Q: A histidine sits among greasy side chains on the target, PTS sugar transporter subunit IIA from Staphylococcus. The target sequence is: MKGDVISLSEIEDGVFSNKLLGDGVAIIPESNEVYAPISGEVVTVFPTKHAYGIRSYNGIELLVHLGIDTVELNGEHFESLVTQGQHVNQGDKIATFDIEKIKPNYKVVTPVIVTNSNEFDIKSINLHNKVNKDKGIIDAQKKSNK

The starting minibinder, 91 residues long, is: PSDYEEEQAEFRRHVRRLLRFLRKHPIGDPKPRKRFKDMFKEVQERFPRFKDAFQILLWIYERELKRRARRDDDDDDRDLDADADADDRDD

How do they meet?

A: Binder helix 3 lies across that histidine, target H65, while helix 1 covers a target loop around L20. All structures and outcomes here are model predictions, not experimental findings. Each candidate is compared with the parent, the best design so far.

Q: What do the swaps L19M and H25A do?

A: Binder L19, in helix 1, only grazes target L20, and loop residue H25 has no lasting contact. The candidate is predicted to bind about as well, so the parent stays. M19 just brushes target L20 and L21, and A25 is free, so the interface probably gains little.

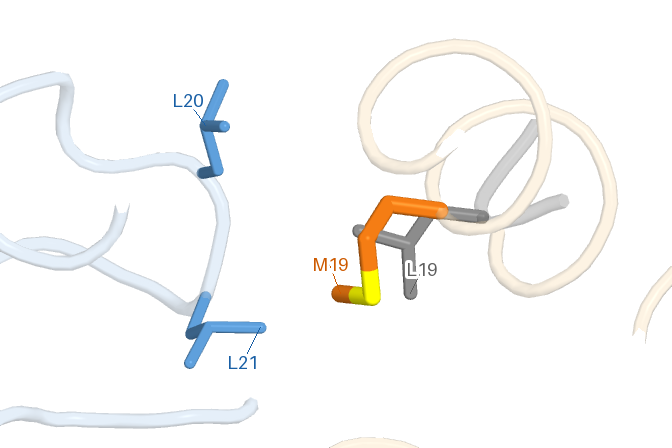
Binder L19M beside target L20 and L21, with the old side chain gray, the new one orange and target residues blue. The close-ups each come from a single predicted structure, whose polar contacts are dashed; the text follows the consensus of the predictions, so the two can differ.

Q: How about L19F, I56L and R71K?

A: L19 skims target L20. In helix 3, I56 nestles against target F16, L21, L63 and H65, and R71 forms a salt bridge with target E119. The modelled interaction gets weaker. L56 reaches target F46 but leaves F16 and L63, while F19 and K71 hold nothing steadily. Leucine's different branching may fit less well, though the lost bridge could also matter.

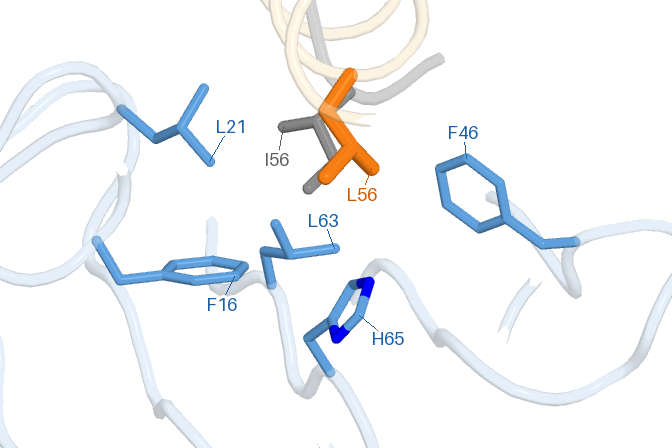
Binder I56L among target F16, L21, F46, L63 and H65.

Q: And K51R with R70E?

A: Both are in helix 3, where K51 brushes target V71 and R70 sits near the like charge of target R55. The pair is predicted to weaken binding. E70 does bridge to target R55, but R51 finds no stable partner, and binder D52 loses hydrogen bonds to target H50 and the T70 backbone. Such losses may outweigh the new charge pair.

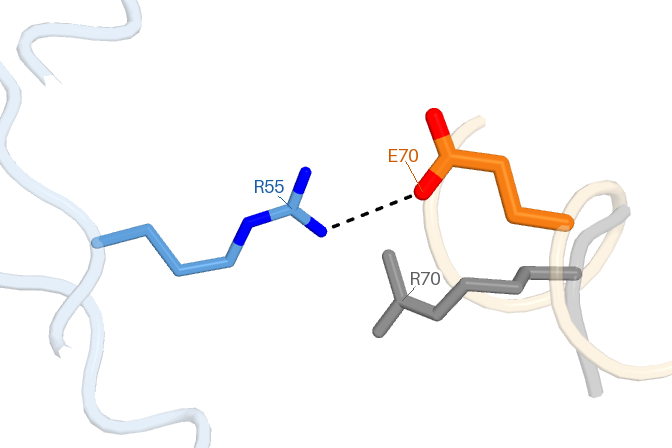
Binder R70E next to target R55.

Q: What happens with R12F and D52Q?

A: R12, in helix 1, hydrogen bonds to the target G14 backbone and rests on N18 and L20. D52, in helix 3, bonds to target H50, H65 and the backbone from D69 to V71. This candidate is predicted to bind worse. F12 keeps only target L20, and Q52 bonds only to target H65 and the D69 backbone. Thinner hydrogen bonding is a plausible cause, but neither swap is isolated.

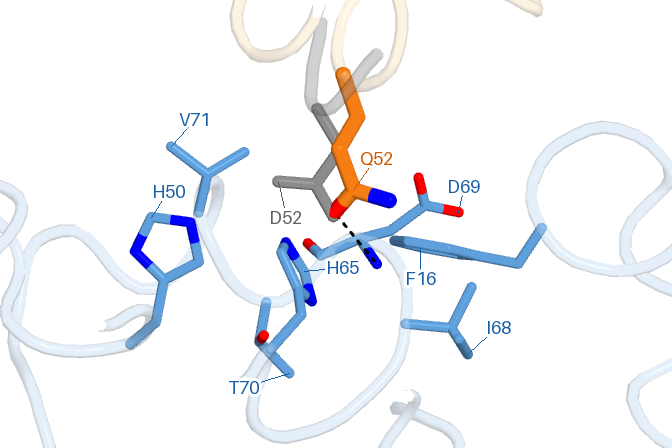
Binder D52Q near target H50, H65, D69, T70 and V71.

Q: What about K51R, A53E and L57I?

A: Along helix 3, K51 and A53 lightly touch target V71 and V15 respectively, and L57 leans on target L21. The candidate is predicted to bind better and becomes the parent. R51 now lies against target V71 and hydrogen bonds to N74. E53 presses on target V15 despite the nearby negative D69, while I57 eases off target L21. The added contacts may explain the gain, but K51R also appears in a losing candidate, so its value may depend on its neighbors.

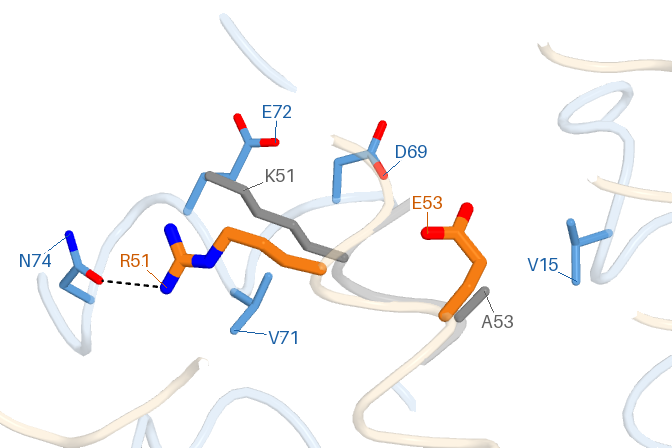
Binder K51R and A53E with target V15, D69, V71, E72 and N74.

Q: How do W59F and I60A fare?

A: In helix 3, W59 hydrogen bonds to target T44 and fits against T44, F46, G53, L63 and T115. I60 covers target L21 and T115. The modelled interaction gets far weaker, and the binder cannot be placed with confidence. Shrinking both side chains probably removes much of the central packing, and phenylalanine lacks tryptophan's hydrogen bond donor.

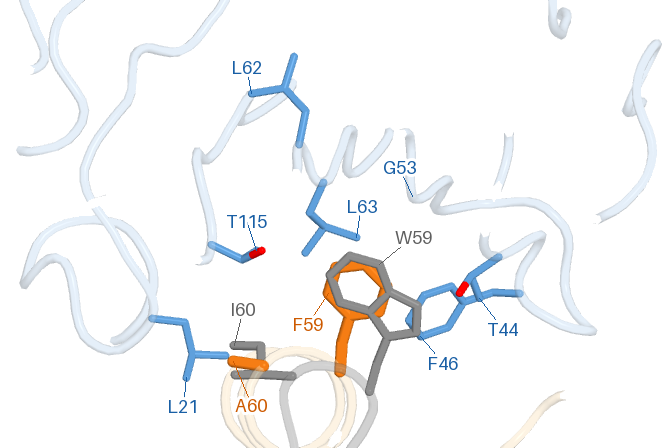
Binder W59F and I60A with target L21, T44, F46, L63 and T115.

Q: What follows from I60E, R63S and R67K?

A: I60 sits on target L21 and T115. Further along helix 3, R63 touches target V43 and pairs with E61, while R67 bridges to target E61 and E119. By the model, this candidate is far less likely to bind. No reliable arrangement emerges, so the reason is a guess: a negative charge enters a greasy contact just as the arginines serving the target's acids disappear.

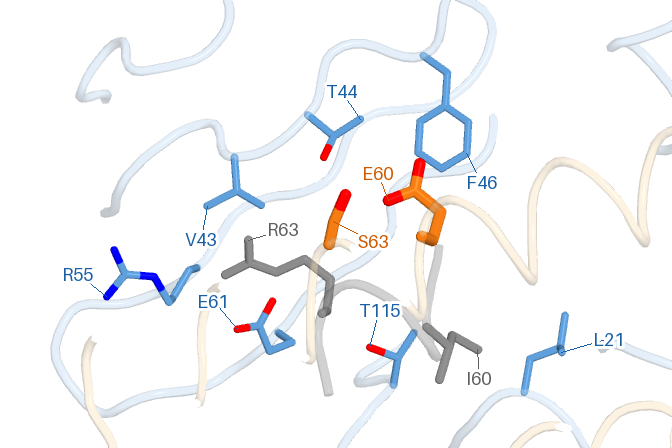
Binder R63S and I60E, laid onto the earlier design's pose, near target L21, V43, E61 and T115.

Q: And I60D with R89V?

A: I60 has those same partners, target L21 and T115, whereas R89, in the binder's tail, has no regular one. The swaps are predicted to weaken binding greatly, leaving the binder's position uncertain. I60D is the likelier cause, because burying a carboxylate strips away its water at a high cost.

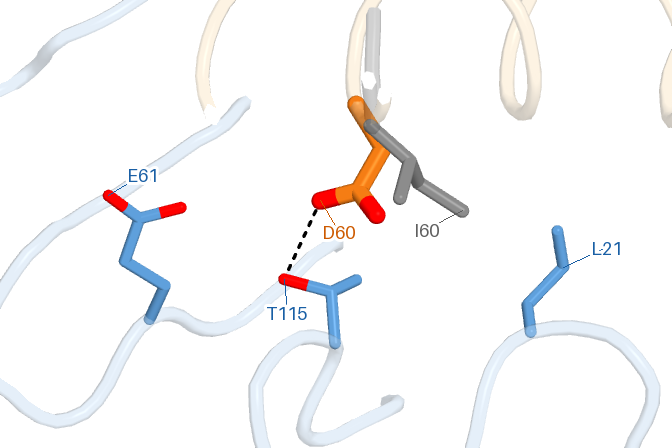
Binder I60D beside target L21, E61 and T115.

Q: What do R63A and R89K do?

A: R63 lies against target V43 and bridges to E61, although target R55 is close. R89 stays off the interface. The candidate is far inferior by the score. A63 scarcely reaches target E61, binder R67 stops packing there, and binder Q55 loses its bond to target H50. Since K89 keeps its charge and remains free, losing R63 probably accounts for the drop.

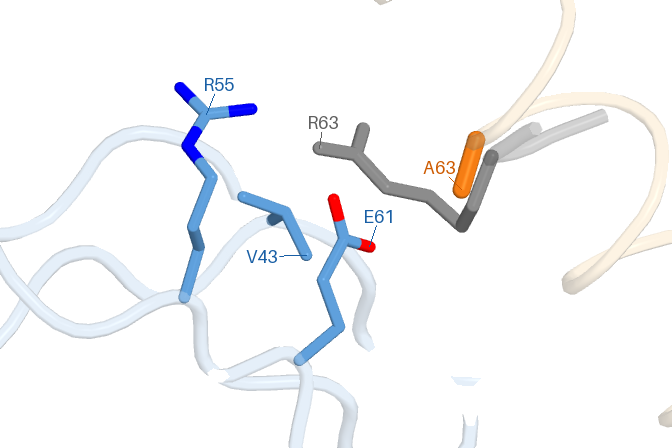
Binder R63A with target V43, R55 and E61.

Q: How about R12Q and L19M?

A: In this parent, R12 rests on target G14 and L20, and L19 on target L21. The modelled interaction gets stronger, and both swaps are carried forward. Q12 keeps that packing and adds a hydrogen bond to target N18, while M19 stays on target L21. The new bond from glutamine's amide seems the better explanation, since the earlier candidate containing L19M changes little.

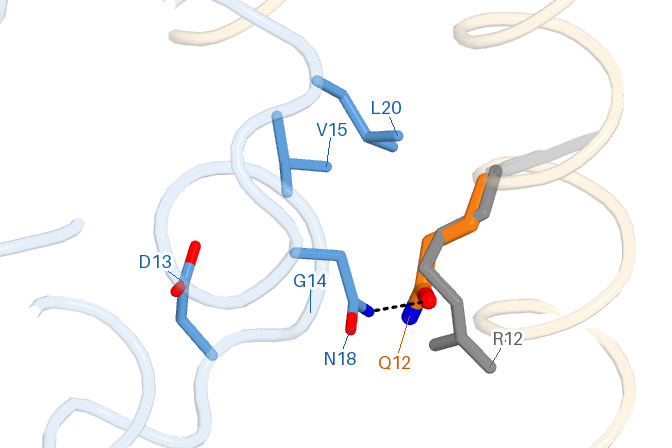
Binder R12Q beside target G14, N18 and L20.

Q: What comes of F11Y and R70A?

A: F11, in helix 1, contacts target V15, and R70 is near positive target R55. This candidate is predicted to bind worse. Y11 still meets target V15, and A70 has no lasting contact. Removing a repulsion might be expected to help, so the contacts do not explain this result.

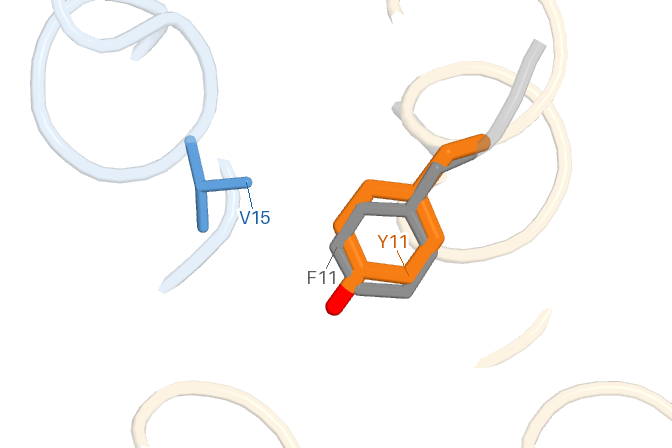
Binder F11Y against target V15.

Q: And R23N, W59F and D88L together?

A: R23, in helix 1, hydrogen bonds to the target L21 backbone, W59 fills its site by target T44 and F46, and tail residue D88 is unengaged. The candidate is inferior by the score. N23 merely grazes target N118, and L88 stays free. F59 keeps much of the packing and adds target V43, but loses T115 and the T44 bond. Either missing hydrogen bond could contribute.

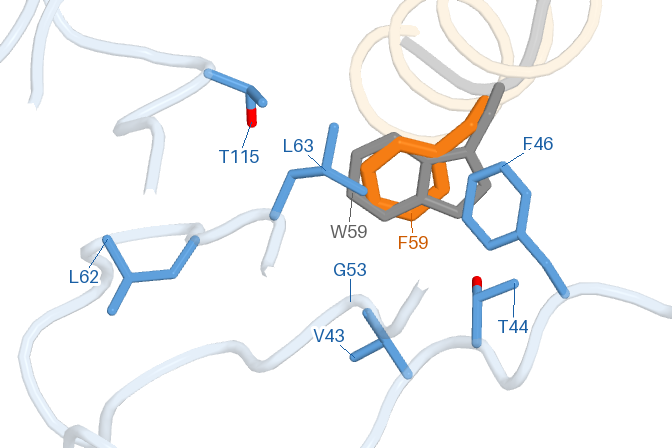
Binder W59F among target V43, T44, F46, L63 and T115.

Q: What happens with I60F and R67N?

A: I60 touches target L21 and T115, while R67 lies along target E61 and N116 and pairs with E61 and E119. The result is predicted to bind far worse. F60 retains isoleucine's partners, but N67 hardly reaches target E61, and binder R51 loses its hold on target V71 and E72. A short, neutral asparagine cannot replace the salt bridges, and the bulkier ring may also shift the helix.

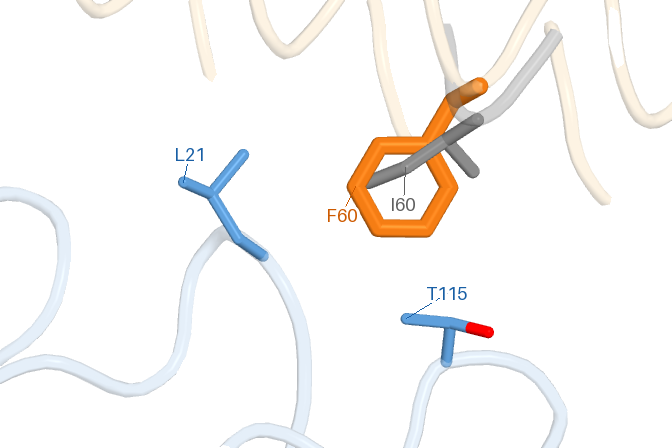
Binder I60F by target L21 and T115.

Q: How do D52Y and W59Y fare?

A: D52 bonds to target H50, H65 and the backbone of D69 and T70, and W59 to target T44. The model makes this candidate much less likely to bind and gives it no dependable placement. Tyrosine may be too large for the polar niche at 52 and a poor match for tryptophan's shape at 59, but the effects cannot be separated.

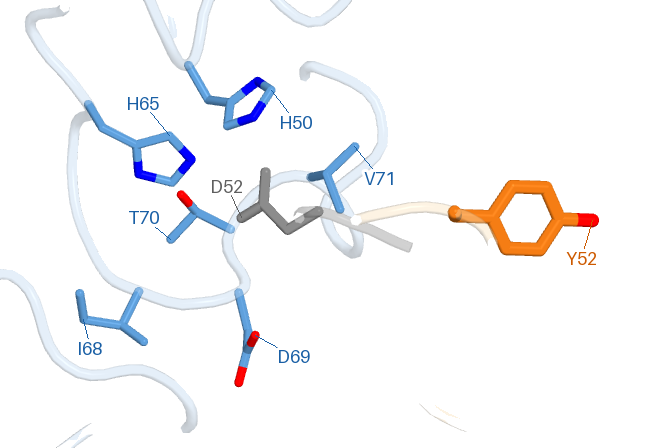
Binder D52Y, laid onto the earlier design's pose, near target H50, H65, D69 and T70.

Q: What about R51L with R63Q?

A: R51 touches target V71, pairs with E72 and bonds to N74. R63 touches target V43 and pairs with E61. The modelled interaction gets much weaker. L51 only skims target V71, and Q63 makes glancing contact with target V43, T44 and E61. Both salt bridges are gone, which suggests that these acidic spots favor long, positive side chains.

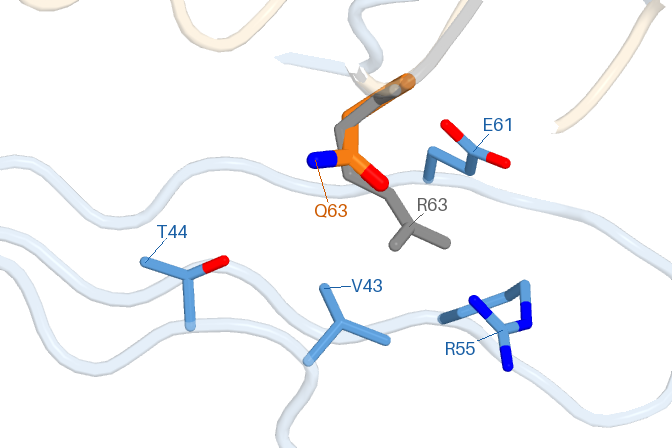
Binder R63Q with target V43, T44, R55 and E61.

Q: And R16E with D52Q?

A: R16, in helix 1, rests on target L20. D52 has its hydrogen bonds but sits close to negative target D69. The pair is predicted to strengthen binding, and this becomes the parent. E16 still rests on target L20. Q52 lies against target H65 and D69, keeping only the D69 backbone bond. Relief of charge repulsion may help, yet D52Q loses when paired with R12F in an earlier parent, so the gain may depend on context or come from E16.

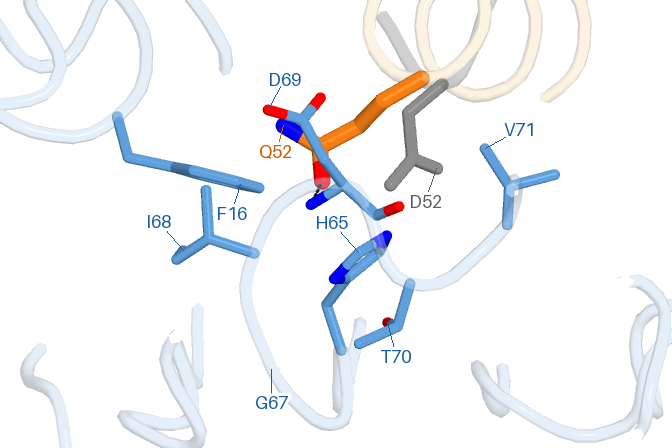
Binder D52Q near target F16, H65, D69, T70 and V71.

Q: What do W59F and R89D do?

A: W59 still bonds to target T44 and spans F46, G53, L63 and T115, while R89 holds nothing. The candidate is predicted to bind far worse, with no trustworthy docking. The tryptophan is the likelier loss, since every candidate replacing it falls behind, although phenylalanine does stay docked in another background.

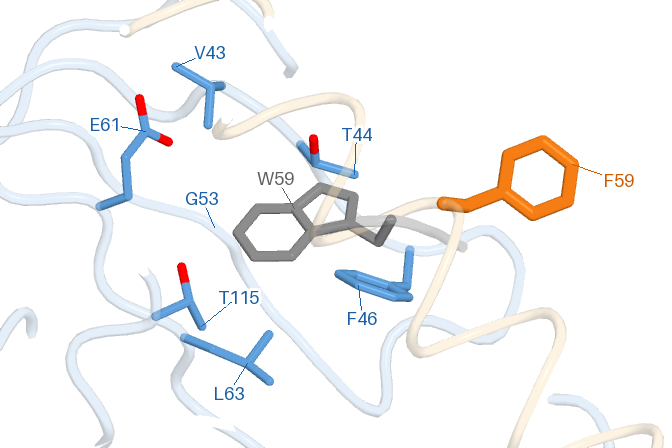
Binder W59F, laid onto the earlier design's pose, among target T44, F46, G53, L63 and T115.

Q: How about E16R, R33I and R89D?

A: E16 leans on target L20, and neither R33, in helix 2, nor R89 has a steady partner. This candidate is less likely to bind, by the model. R16 also leans on target L20 and the other two remain free, so contacts offer no explanation. The result fits a preference for glutamate at 16 without isolating it.

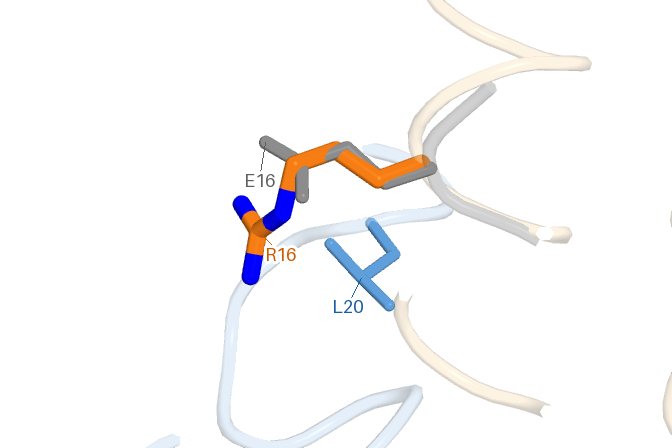
Binder E16R beside target L20.

Q: Which design comes out best overall?

A: The one carrying R12Q, R16E, L19M, K51R, D52Q, A53E and L57I. It is predicted to bind far better than the start, with a confidently modelled interface. Its sequence is: PSDYEEEQAEFQRHVERLMRFLRKHPIGDPKPRKRFKDMFKEVQERFPRFRQEFQIILWIYERELKRRARRDDDDDDRDLDADADADDRDD

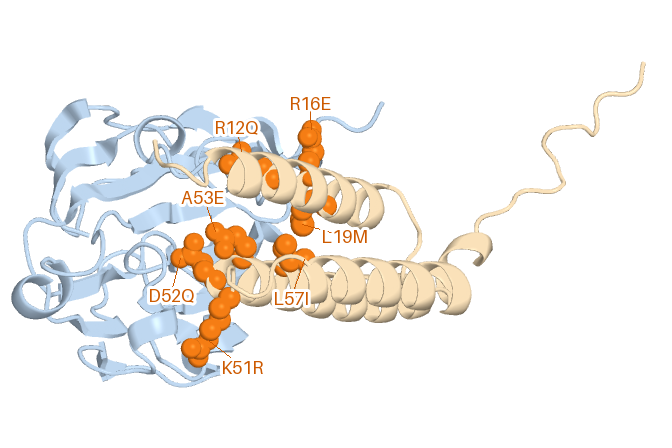
The whole final complex, with the target pale blue, the binder pale orange and side chains that differ from the start as orange spheres.

Q: So what does this target want from a binder?

A: The predictions favor a helix with a hydrophobic center: isoleucine at 56 against target F16, L21, L63 and H65, tryptophan at 59 bonding to target T44, and isoleucine at 60 over target L21 and T115. Arginines flank it, with 51 reaching target E72 and N74, and 63 and 67 serving target E61 and E119. Position 52 suits a polar side chain that bonds to the target D69 backbone, glutamine in the best design. On helix 1, the favored set has Q12 bonding to target N18, E16 and M19 covering target L20 and L21, and R23 bonding to the target backbone.

The predictions disfavor smaller aromatics at 59, acids at 60, and shorter, neutral residues at 63 or 67. Candidates with alanine or phenylalanine at 60, or tyrosine at 52, also fare badly. Because the swaps come in groups, the firmest lessons are those that recur: keep W59, I60 and R63.